# Building a two-helix minibinder against a NERD domain protein, one step at a time

The target is a NERD domain-containing protein from Bacillota, possibly just one domain of it. The binder is a 77-residue minibinder.

Target sequence: MTNSEKLLSSFSENYFYKELVYADLKFTPTGGTEIELADLVINLEDIILAIQLKERNEKDRTQDKNIEEKWLKKKCKKAKEQIKDTISYITSEKVSFINARGKKTIINPSAEVVPLVVFENNSISEYEHLLRNHTNDGLAVNCISIYDFKLMCKQLLYPIEIIEYLKWREAFYKKN

Starting binder sequence: DLKKKLKKIYKDFRKEMRKLNYEDFDVDMQAESAPKHSKERKKLEKEREDILEKILRAFRKFRRDLKDAEEDDARNQ

Modelled complex:
């Protein structure tokens, strides 16, 4: 796990309930090889927050806004495709994971999946004009910085409030 | 109006969650203080699982209340 993945996982376990948090989700589909399902899942049984994290490699980070914004656009696009795969696997496979308390749980294949892309790049401070894209097939996906994710968690207090806010945000973009 | 109704739903939910979080914190502290693998710790961990189920029920109620409030508002448009 990268440092940002460890930070996101640790923050989520301390902020959410450890029994509901699943990190570093690798999955081997029937007849296939191991894949990454998601970086983080918050499992509320009938509704799931699925998170893809995109961290800027500190070695490659620049002060050139054009380079860093292109990185963000590219990584956000990749993360949206990964989330589509995540949703497909959850609905078509019997997926089980071990939570932060060490308990094995089978993910509800009928759960509503709310996607979220979280990125970490200290060279980018204002990004909303860059990231309000849908997938090619129209799936709305929220993309926010790790700092805004932490602020959201502070303002909304509980995981279901975060999920409902993200759903509202998705609906807002579809209507407008 | 919808705004006042939503504000009350959030307020009631947060009040319930404060109560459940105090209960969860108290039981978690007792469990962490019990000897690992003891019968006492297993009992406390089971009790904490019951509190988690209450938390998940509170989450489902919150979702239902939000949905109902928005549907009622749409019908009155």
């Amino acid at each position: 796990m990268t440092n940002s993945e460890k930070l996101l996982s640790s923050f989520s376990e301390n902020y959410f309930y450890k029994e509901l948090v699943y990190a570093d989700l690798k999955f081997t589909p029937t007849g296939g090889t191991e894949i990454e399902l998601a970086d983080l899942v918050i499992n509320l049984e009938d509704i799931i927050l699925a998170i893809q994290l995109k961290e800027r490699n500190e070695k490659d980070r620049t002060q050139d806004k054009n380079i860093e914004e292109k990185w963000l656009k590219k990584k956000c696009k990749k993360a949206k495709e990964q989330i589509k795969d995540t949703i497909s696997y959850i609905t078509s496979e019997k997926v089980s994971f071990i939570n932060a308390r060490g308990k094995k749980t089978i993910i509800n294949p009928s759960a509503e999946v709310v996607p979220l892309v979280v990125f970490e790049n200290n060279s980018i401070s204002e990004y909303e004009h860059l990231l309000r894209n849908h997938t090619n097939d129209g799936l709305a996906v929220n993309c926010i910085s790790i700092y805004d994710f932490k602020l959201m968690c502070k303002q909304l207090l509980y995981p279901i409030e975060i999920i409902e806010y993200l759903k509202w945000r998705e609906a807002f973009y579809k209507k407008n | 109006d919808l705004k006042k109704k939503l504000k009350k739903i959030y307020k009631d939910f947060r009040k319930e969650m404060r109560k459940l979080n105090y209960e969860d914190f108290d039981v978690d502290m007792q469990a962490e203080s019990a000897p690992k693998h003891s019968k006492e710790r297993k009992k406390l961990e089971k009790e904490r699982e019951d509190i988690l189920e209450k938390i998940l029920r509170a989450f489902r109620k919150f979702r239902r209340d939000l949905k109902d409030a928005e549907e009622d508002d749409a019908r009155n448009q």

The site on the target combines several kinds of surface. Tyr17, Leu20, Leu44, Tyr158, Pro159 and Ile160 offer greasy or aromatic contact. Around them sit acidic residues (Glu19, Glu45, Asp46, Glu112, Glu161, Glu164) and basic ones (Lys18, Arg101, Lys103, Lys167).

The starting binder meets this site with two helices. On helix 1, Phe13 and Met17 pack against the Tyr158 region, Arg14 pairs with the target's Glu161, and Asp28 and Glu32 pair with its Arg101. On helix 2, Leu52, Ile55, Leu56 and Phe59 form a greasy stripe, flanked by Arg48, Arg60 and Arg63, which form salt bridges to target acids.

Each step below is tried on the running best. Everything here, structures and outcomes alike, is computed from predicted complexes and not measured in a lab.

## Step 1: asparagine in place of Asp28, methionine in place of Leu56, valine in place of Arg60

In the starting binder, Asp28 forms a salt bridge with the target's Arg101. Leu56 packs on the target's Leu20, Leu44 and Glu45, and Arg60 pairs with Glu45 while resting on Asp46.

The triple replacement is predicted to destabilize the complex severely, so the starting design remains the running best. The model no longer places the binder reliably, so there are no new contacts to read. Two replacements remove a charge that had an opposite partner, which probably hurts, but the three effects can't be separated.

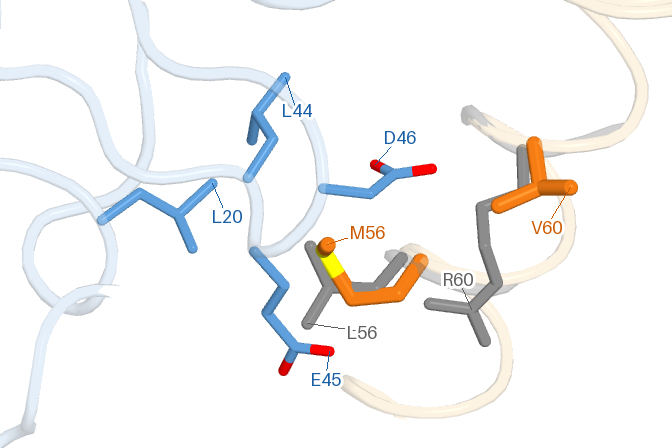
Methionine in place of Leu56 and valine in place of Arg60, with the old side chains gray, the new ones orange and the target's Leu20, Leu44, Glu45 and Asp46 blue. Throughout, dashed lines are the polar contacts of just the one model drawn; the discussion ignores those that don't recur across predictions.

## Step 2: threonine in place of Tyr10, leucine in place of Phe13, isoleucine in place of Leu52

Tyr10 packs on the target's Glu161. Phe13 covers Tyr158, Ile160 and Glu161, while Leu52 sits against Tyr17, Glu19 and Leu20.

This version ranks better and becomes the running best, carrying all three replacements forward. Thr10 only grazes Glu161, Leu13 keeps Ile160 and Glu161, and Ile52 keeps Tyr17 and Glu19. Elsewhere, the binder's Arg48 now packs on the target's Arg101, and Arg14 loses a hydrogen bond to the backbone of Gln155. On balance the contacts shrink, so they don't explain the gain.

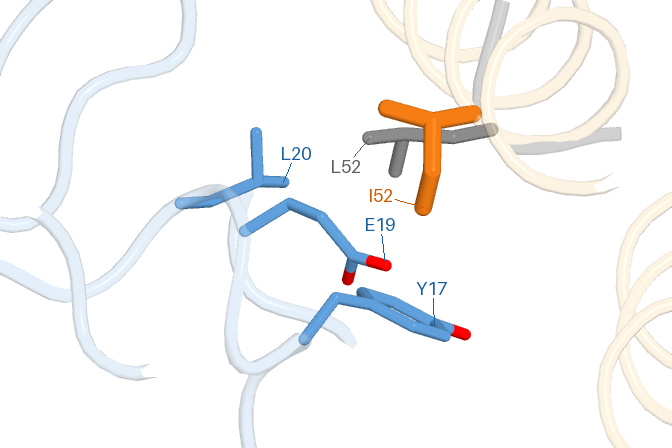
Isoleucine in place of Leu52, shown with the target's Tyr17, Glu19 and Leu20.

## Step 3: tryptophan in place of Phe59

Phe59 lies in the middle of the helix 2 stripe, packed on the target's Leu44, Pro159 and Ile160.

With this single replacement the modelled interaction gets much weaker, and the running best stands. Trp59 gains a hydrogen bond to Asp46 and touches Ile47 and Ile160, but gives up Leu44 and Pro159. The binder's Met17, Arg48 and Arg60 also lose packing on Tyr17, Arg101 and Asp46, respectively. The larger ring system is probably too bulky for the space phenylalanine fills.

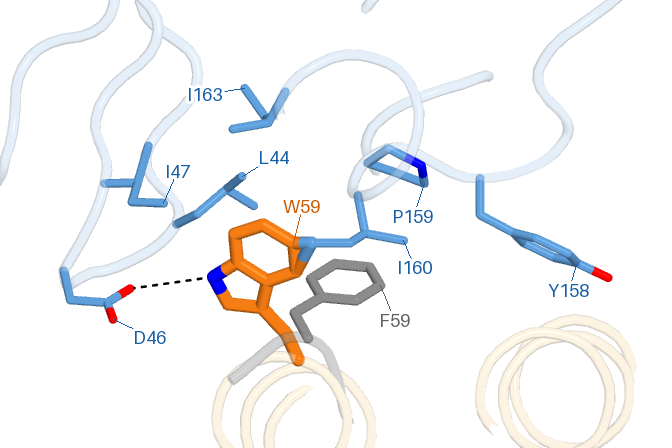
Tryptophan in place of Phe59, shown with the target's Leu44, Asp46, Ile47, Tyr158, Pro159, Ile160 and Ile163.

## Step 4: valine in place of Thr10, phenylalanine in place of Met17, methionine in place of Leu66

Thr10 makes only slight contact with the target's Glu161. The binder's Met17 packs on the target's Tyr17 and Tyr158, and Leu66, late in helix 2, packs on Glu164.

The combination ranks far lower and is not kept. The predicted docking becomes too uncertain to interpret. All three new side chains are hydrophobic, so lost greasiness is not an obvious cause, and nothing here shows which replacement matters most.

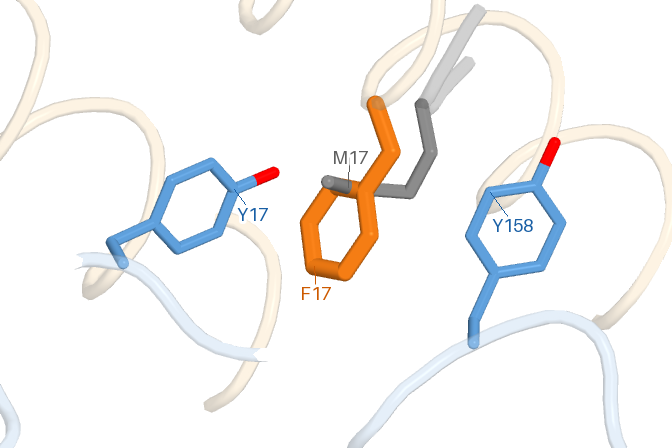
Phenylalanine in place of the binder's Met17, shown with the target's Tyr17 and Tyr158.

## Step 5: arginine in place of Leu13, valine in place of Asn21, lysine in place of Phe62

Leu13 packs on the target's Ile160 and Glu161, and Phe62 on Ile160, Glu161 and Glu164. Between the helix 1 contacts, Asn21 hydrogen-bonds to Tyr17 and Tyr158 and also packs on Tyr17.

The trio is predicted to diminish binding drastically, leaving the running best unchanged. No trustworthy arrangement of the two chains emerges. Putting charged side chains where two hydrophobic ones met Ile160 is a likely cost, even with acids nearby, though the loss can't be assigned to one position.

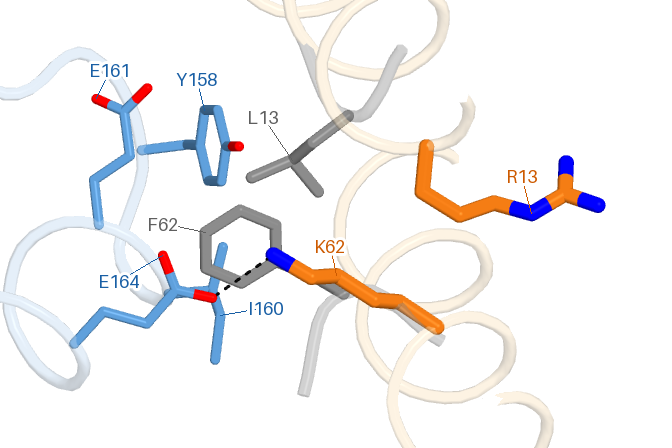
Arginine in place of Leu13 and lysine in place of Phe62, shown with the target's Tyr158, Ile160, Glu161 and Glu164.

## Step 6: valine in place of Leu13

This step tests position 13 alone. Leu13 still packs on the target's Ile160 and Glu161.

Even this modest trim ranks far worse, and leucine stays. The model loses confidence in how the binder sits, so the new contacts are unknown. Valine is just as hydrophobic in character but shorter, so it may not reach the target well enough.

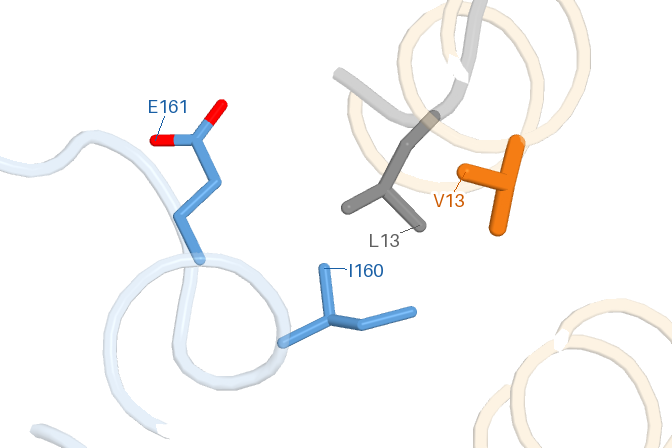
Valine in place of Leu13, shown with the target's Ile160 and Glu161.

## Step 7: lysine in place of Glu49, leucine in place of Phe59, threonine in place of Leu66

Glu49 forms a salt bridge with the target's Lys103. Phe59 packs on Leu44, Pro159 and Ile160, and Leu66 on Glu164.

The complex is predicted to be strongly destabilized, and none of the three is adopted. Again the binder has no dependable predicted position. Lysine at 49 would set a positive charge against Lys103, a plausible contributor, but the other two replacements may share the blame.

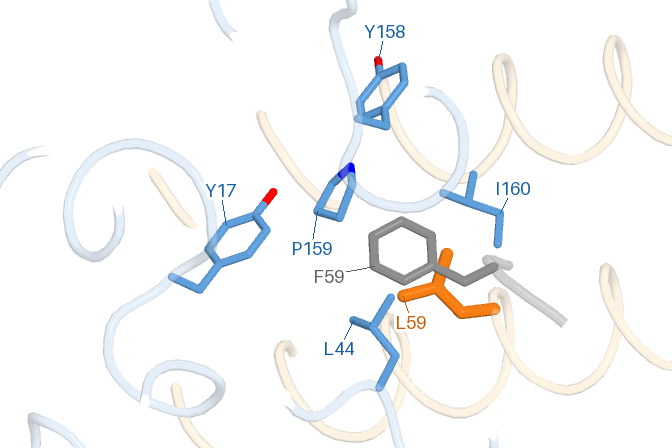
Leucine in place of Phe59, shown with the target's Tyr17, Leu44, Tyr158, Pro159 and Ile160.

## Step 8: aspartate in place of Glu49

Position 49 is now changed alone, and the negative charge is kept. Glu49 pairs with the target's Lys103.

The replacement is predicted to boost binding, and Asp49 joins the running best. It keeps the Lys103 salt bridge, although it also lies near Glu19, a like charge. Elsewhere, the binder's Glu32 regains a salt bridge with Arg101. That extra pairing may help, but the contacts offer only a partial explanation.

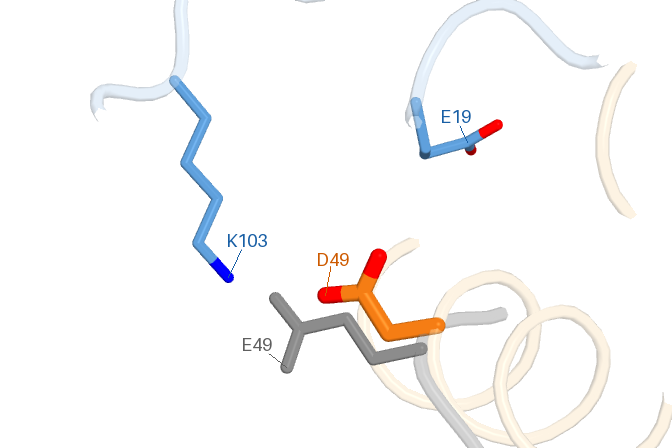
Aspartate in place of Glu49, shown with the target's Glu19 and Lys103.

## Step 9: lysine in place of Glu40

Glu40 sits near the start of helix 2 and has no steady contact with the target.

Reversing its charge leaves the predicted ranking essentially unchanged, so Glu40 is retained. Lys40 makes no steady contact either, which fits a position that plays little direct part in the interface.

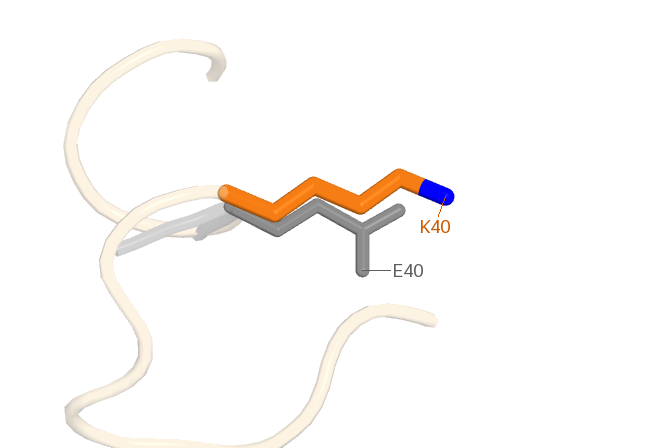
Lysine in place of Glu40, with no target residue close enough to be drawn.

## Step 10: lysine in place of Ile55

Ile55 belongs to the helix 2 stripe and packs on the target's Tyr17.

This one replacement makes the modelled interaction far weaker, and isoleucine stays. The prediction offers no firm binding arrangement. A charged lysine is probably a poor substitute for a greasy side chain against the face of the site that Tyr17 helps form.

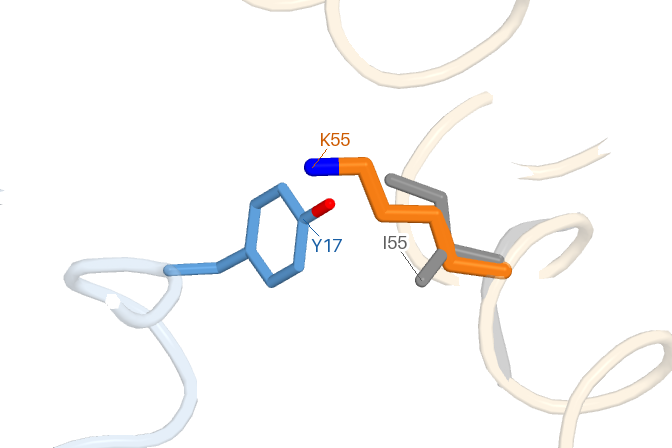
Lysine in place of Ile55, laid onto the earlier design's pose, shown with the target's Tyr17.

## Step 11: glutamate in place of Arg14, valine in place of Leu56, tyrosine in place of Phe59

Arg14 packs on the target's Leu157 and Tyr158 and forms a salt bridge with Glu161. Leu56 covers Leu20, Leu44 and Glu45, and Phe59 covers Leu44, Pro159 and Ile160.

The set ranks drastically worse and is dropped. How the partners would fit together is left unresolved. Glutamate at 14 would turn an attraction to Glu161 into a repulsion, a likely part of the loss, though not one this step isolates.

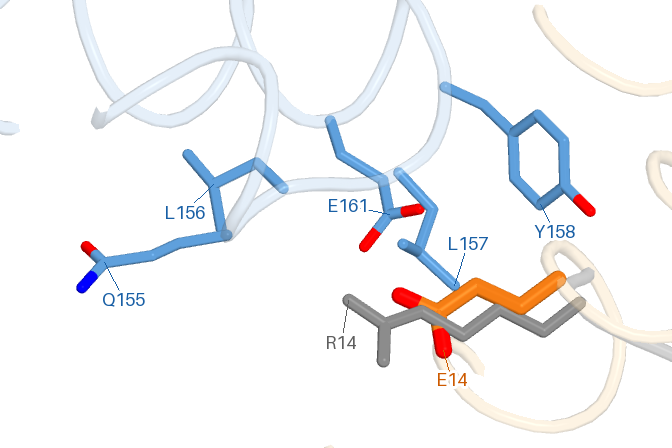
Glutamate in place of Arg14, laid onto the earlier design's pose, shown with the target's Gln155, Leu156, Leu157, Tyr158 and Glu161.

## Step 12: threonine in place of Leu56

Here position 56 is tested by itself. Leu56 packs on the target's Leu20, Leu44 and Glu45.

Threonine is predicted to destabilize the complex by a large margin, so leucine remains. The computed binding position is no longer credible. Threonine is smaller and more polar, and likely fills the greasy space beside Leu20 and Leu44 poorly.

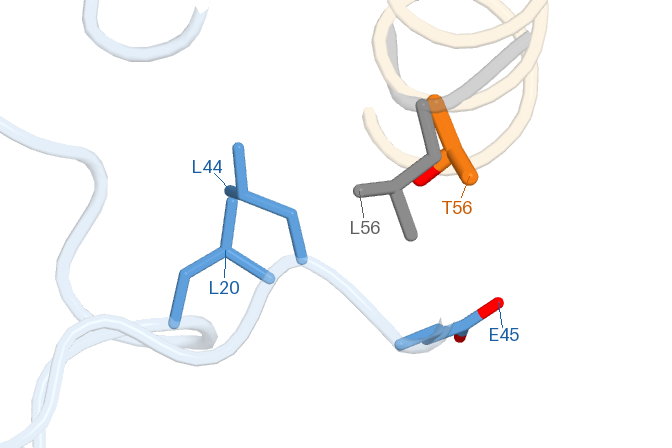
Threonine in place of Leu56, laid onto the earlier design's pose, shown with the target's Leu20, Leu44 and Glu45.

## Step 13: proline in place of Lys19, tyrosine in place of Asp24, tyrosine in place of Phe62

Lys19 has no steady target contact. Asp24 lies close to the target's Glu19, like charge facing like. Phe62 packs on Ile160, Glu161 and Glu164.

The triple ranks higher, and all three replacements enter the running best. Tyr24 packs on Tyr17 and Glu19 and hydrogen-bonds to Glu19 and Arg101. Tyr62 keeps Ile160 and Glu164, while Pro19 still touches nothing. The binder's Asn21, Phe25 and Arg48 gain packing on Tyr158, Tyr17 and Glu19, and Arg60 loses its packing on Asp46. Removing the like charge at 24 probably helps, but the gain belongs to the set.

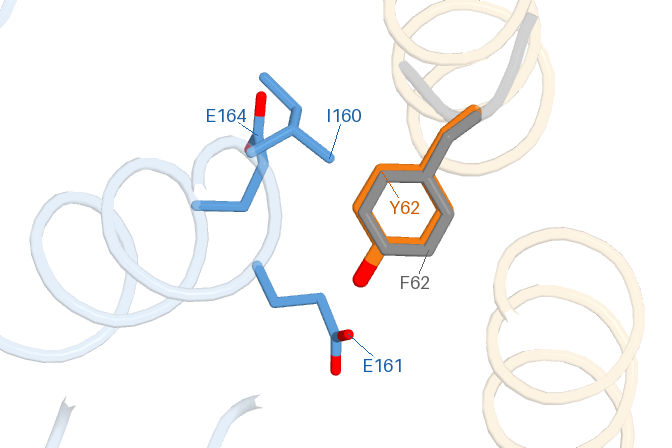
Tyrosine in place of Phe62, shown with the target's Ile160, Glu161 and Glu164.

## Step 14: valine in place of Ile52, methionine in place of Leu56, leucine in place of Phe59

All three lie along the helix 2 stripe. Ile52 packs on the target's Tyr17 and Glu19, Leu56 on Leu20, Leu44 and Glu45, and Phe59 on Leu44, Tyr158, Pro159 and Ile160.

The modelled interaction gets weaker, and the running best holds. Met56 keeps every contact of Leu56, but Val52 loses Tyr17, and Leu59 keeps only Leu44 and Ile160. The binder's Met17 gains Tyr17 and its Tyr24 hydrogen-bonds to the backbone of Lys18, while Leu13 loses Ile160 and Arg48 loses its packing on Glu19. Smaller side chains at 52 and 59 probably cover less of the target.

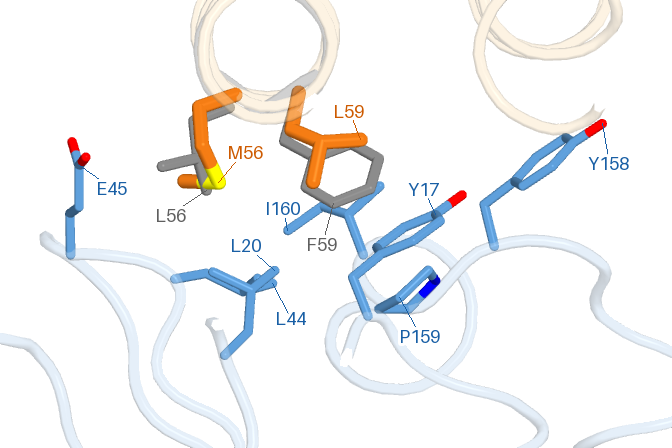
Methionine in place of Leu56 and leucine in place of Phe59, shown with the target's Tyr17, Leu20, Leu44, Glu45, Tyr158, Pro159 and Ile160.

## Step 15: proline in place of Arg18, alanine in place of Leu56, lysine in place of Arg60

Arg18 just brushes the target's Tyr158. Leu56 packs on Leu20, Leu44 and Glu45, and Arg60 forms a salt bridge with Glu45.

This version ranks worse and is set aside. Pro18 still brushes Tyr158 and Lys60 keeps the Glu45 salt bridge, but Ala56 has no steady contact at all. Phe59 gains Tyr17, while Leu13 loses Ile160, and Arg14 and Asn21 lose Tyr158. Alanine is likely too small to fill leucine's place, though the other replacements may contribute.

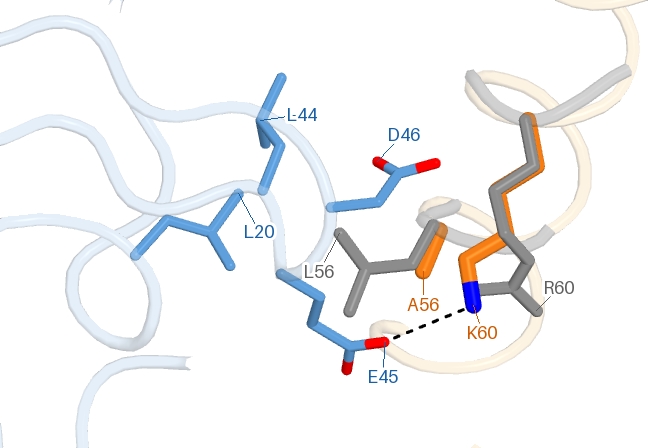
Alanine in place of Leu56 and lysine in place of Arg60, shown with the target's Leu20, Leu44, Glu45 and Asp46.

## Step 16: asparagine in place of Thr10

Thr10, early in helix 1, only skims the target's Glu161.

The predicted ranking hardly moves, and threonine is kept. Asn10 does form a hydrogen bond to Glu161, so a new polar contact does not by itself guarantee a predicted gain.

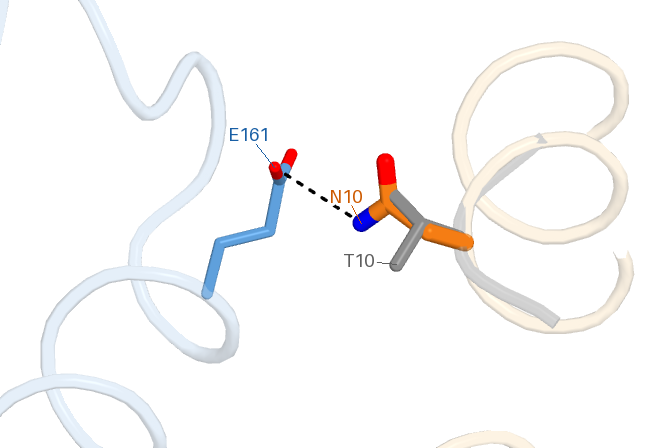
Asparagine in place of Thr10, shown with the target's Glu161.

## Step 17: lysine in place of Arg48

Arg48 forms a salt bridge with the target's Glu19 and packs on both Glu19 and Arg101, despite sharing Arg101's charge.

Predicted binding stays about level, so arginine remains. Lys48 keeps the Glu19 salt bridge and packing, but now sits near Lys18, another like charge. Around it, Asp28 switches its salt bridge from Arg101 to Lys18, Glu32 loses Arg101, Tyr24 trades its Arg101 hydrogen bond for one to the backbone of Lys18, and Phe25 packs on Asn14. Keeping the positive charge beside Glu19 probably accounts for the tolerance.

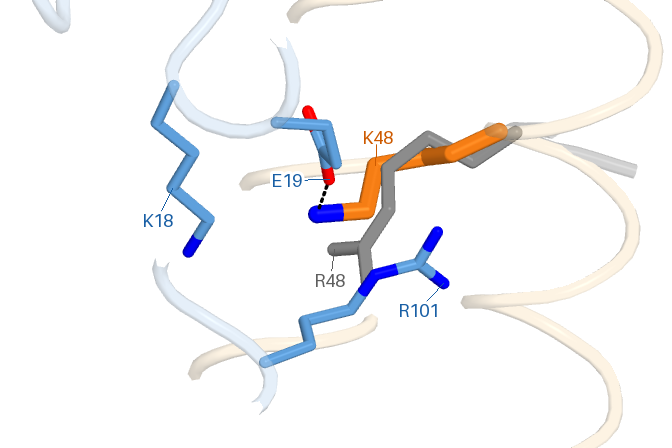
Lysine in place of Arg48, shown with the target's Lys18, Glu19 and Arg101.

## Step 18: asparagine in place of Leu13, aspartate in place of Glu32, glutamine in place of Arg48

Leu13 packs on the target's Ile160 and Glu161, Glu32 pairs with Arg101, and Arg48 pairs with Glu19 while packing on Glu19 and Arg101.

The trio is predicted to diminish binding, and the running best is unchanged. Asn13 has only faint contact with Tyr158, Ile160 and Glu161. Asp32 pairs with both Lys18 and Arg101, while Gln48 hydrogen-bonds to Arg101 but loses Glu19. Asp28 now packs on and pairs with Lys18, Tyr24 exchanges Arg101 for the backbone of Lys18, and Tyr62 loses Glu164. Polar asparagine is probably a poor match for Ile160, but the step doesn't separate it from the loss of charge at 48.

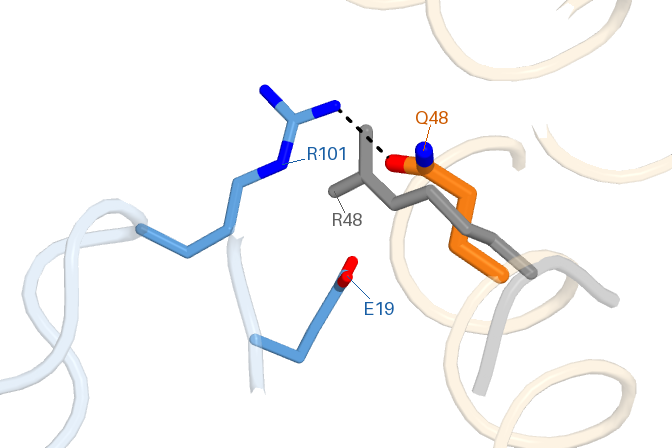
Glutamine in place of Arg48, shown with the target's Glu19 and Arg101.

## The overall best

The best design is the one from step 13. It differs from the start by Thr10, Leu13, Pro19, Tyr24, Asp49, Ile52 and Tyr62, and it ranks far better in the predictions.

Final binder sequence: DLKKKLKKITKDLRKEMRPLNYEYFDVDMQAESAPKHSKERKKLEKERDDIIEKILRAFRKYRRDLKDAEEDDARNQ

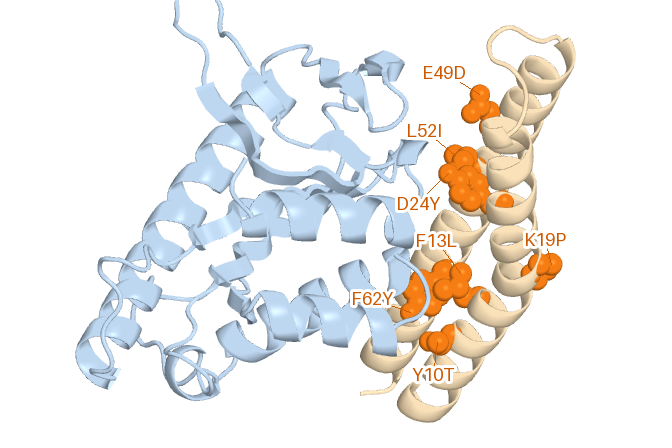
The whole final complex, with the target pale blue, the binder pale orange and the side chains that differ from the start shown as orange spheres.

## What this target wants from a binder

The predictions favor a well-filled greasy stripe on helix 2. Position 55 wants a hydrophobic side chain against the target's Tyr17; lysine alone is very costly there. Position 56 favors leucine beside Leu20 and Leu44. Threonine alone fails badly in the model, and the sets containing methionine, valine or alanine also rank lower. Position 59 favors phenylalanine: tryptophan alone is too much, and sets with leucine or tyrosine do worse. At 52, isoleucine sits in the best design, and the one set with valine loses ground.

On helix 1, position 13 favors leucine against Ile160. Valine alone is much worse, and sets that place arginine or asparagine there also drop.

Charge should complement the target. Position 49 favors a short acid facing Lys103, with aspartate ahead of glutamate. Position 48 favors a positive charge near Glu19, where arginine and lysine are about equal. Arg14, facing Glu161, and Asp28, facing Arg101, are sensible to keep, though their replacements were tested only in company. Tyrosine at 24 and 62 came in with a successful set, so both are promising but not individually proven.

Positions 10 and 40 look more forgiving: asparagine at 10 and lysine at 40 change little. The things to avoid are charge in the greasy stripe, side chains that underfill or overfill it, and like charges facing each other without compensation. Counting contacts is not enough, since one improved set made fewer of them.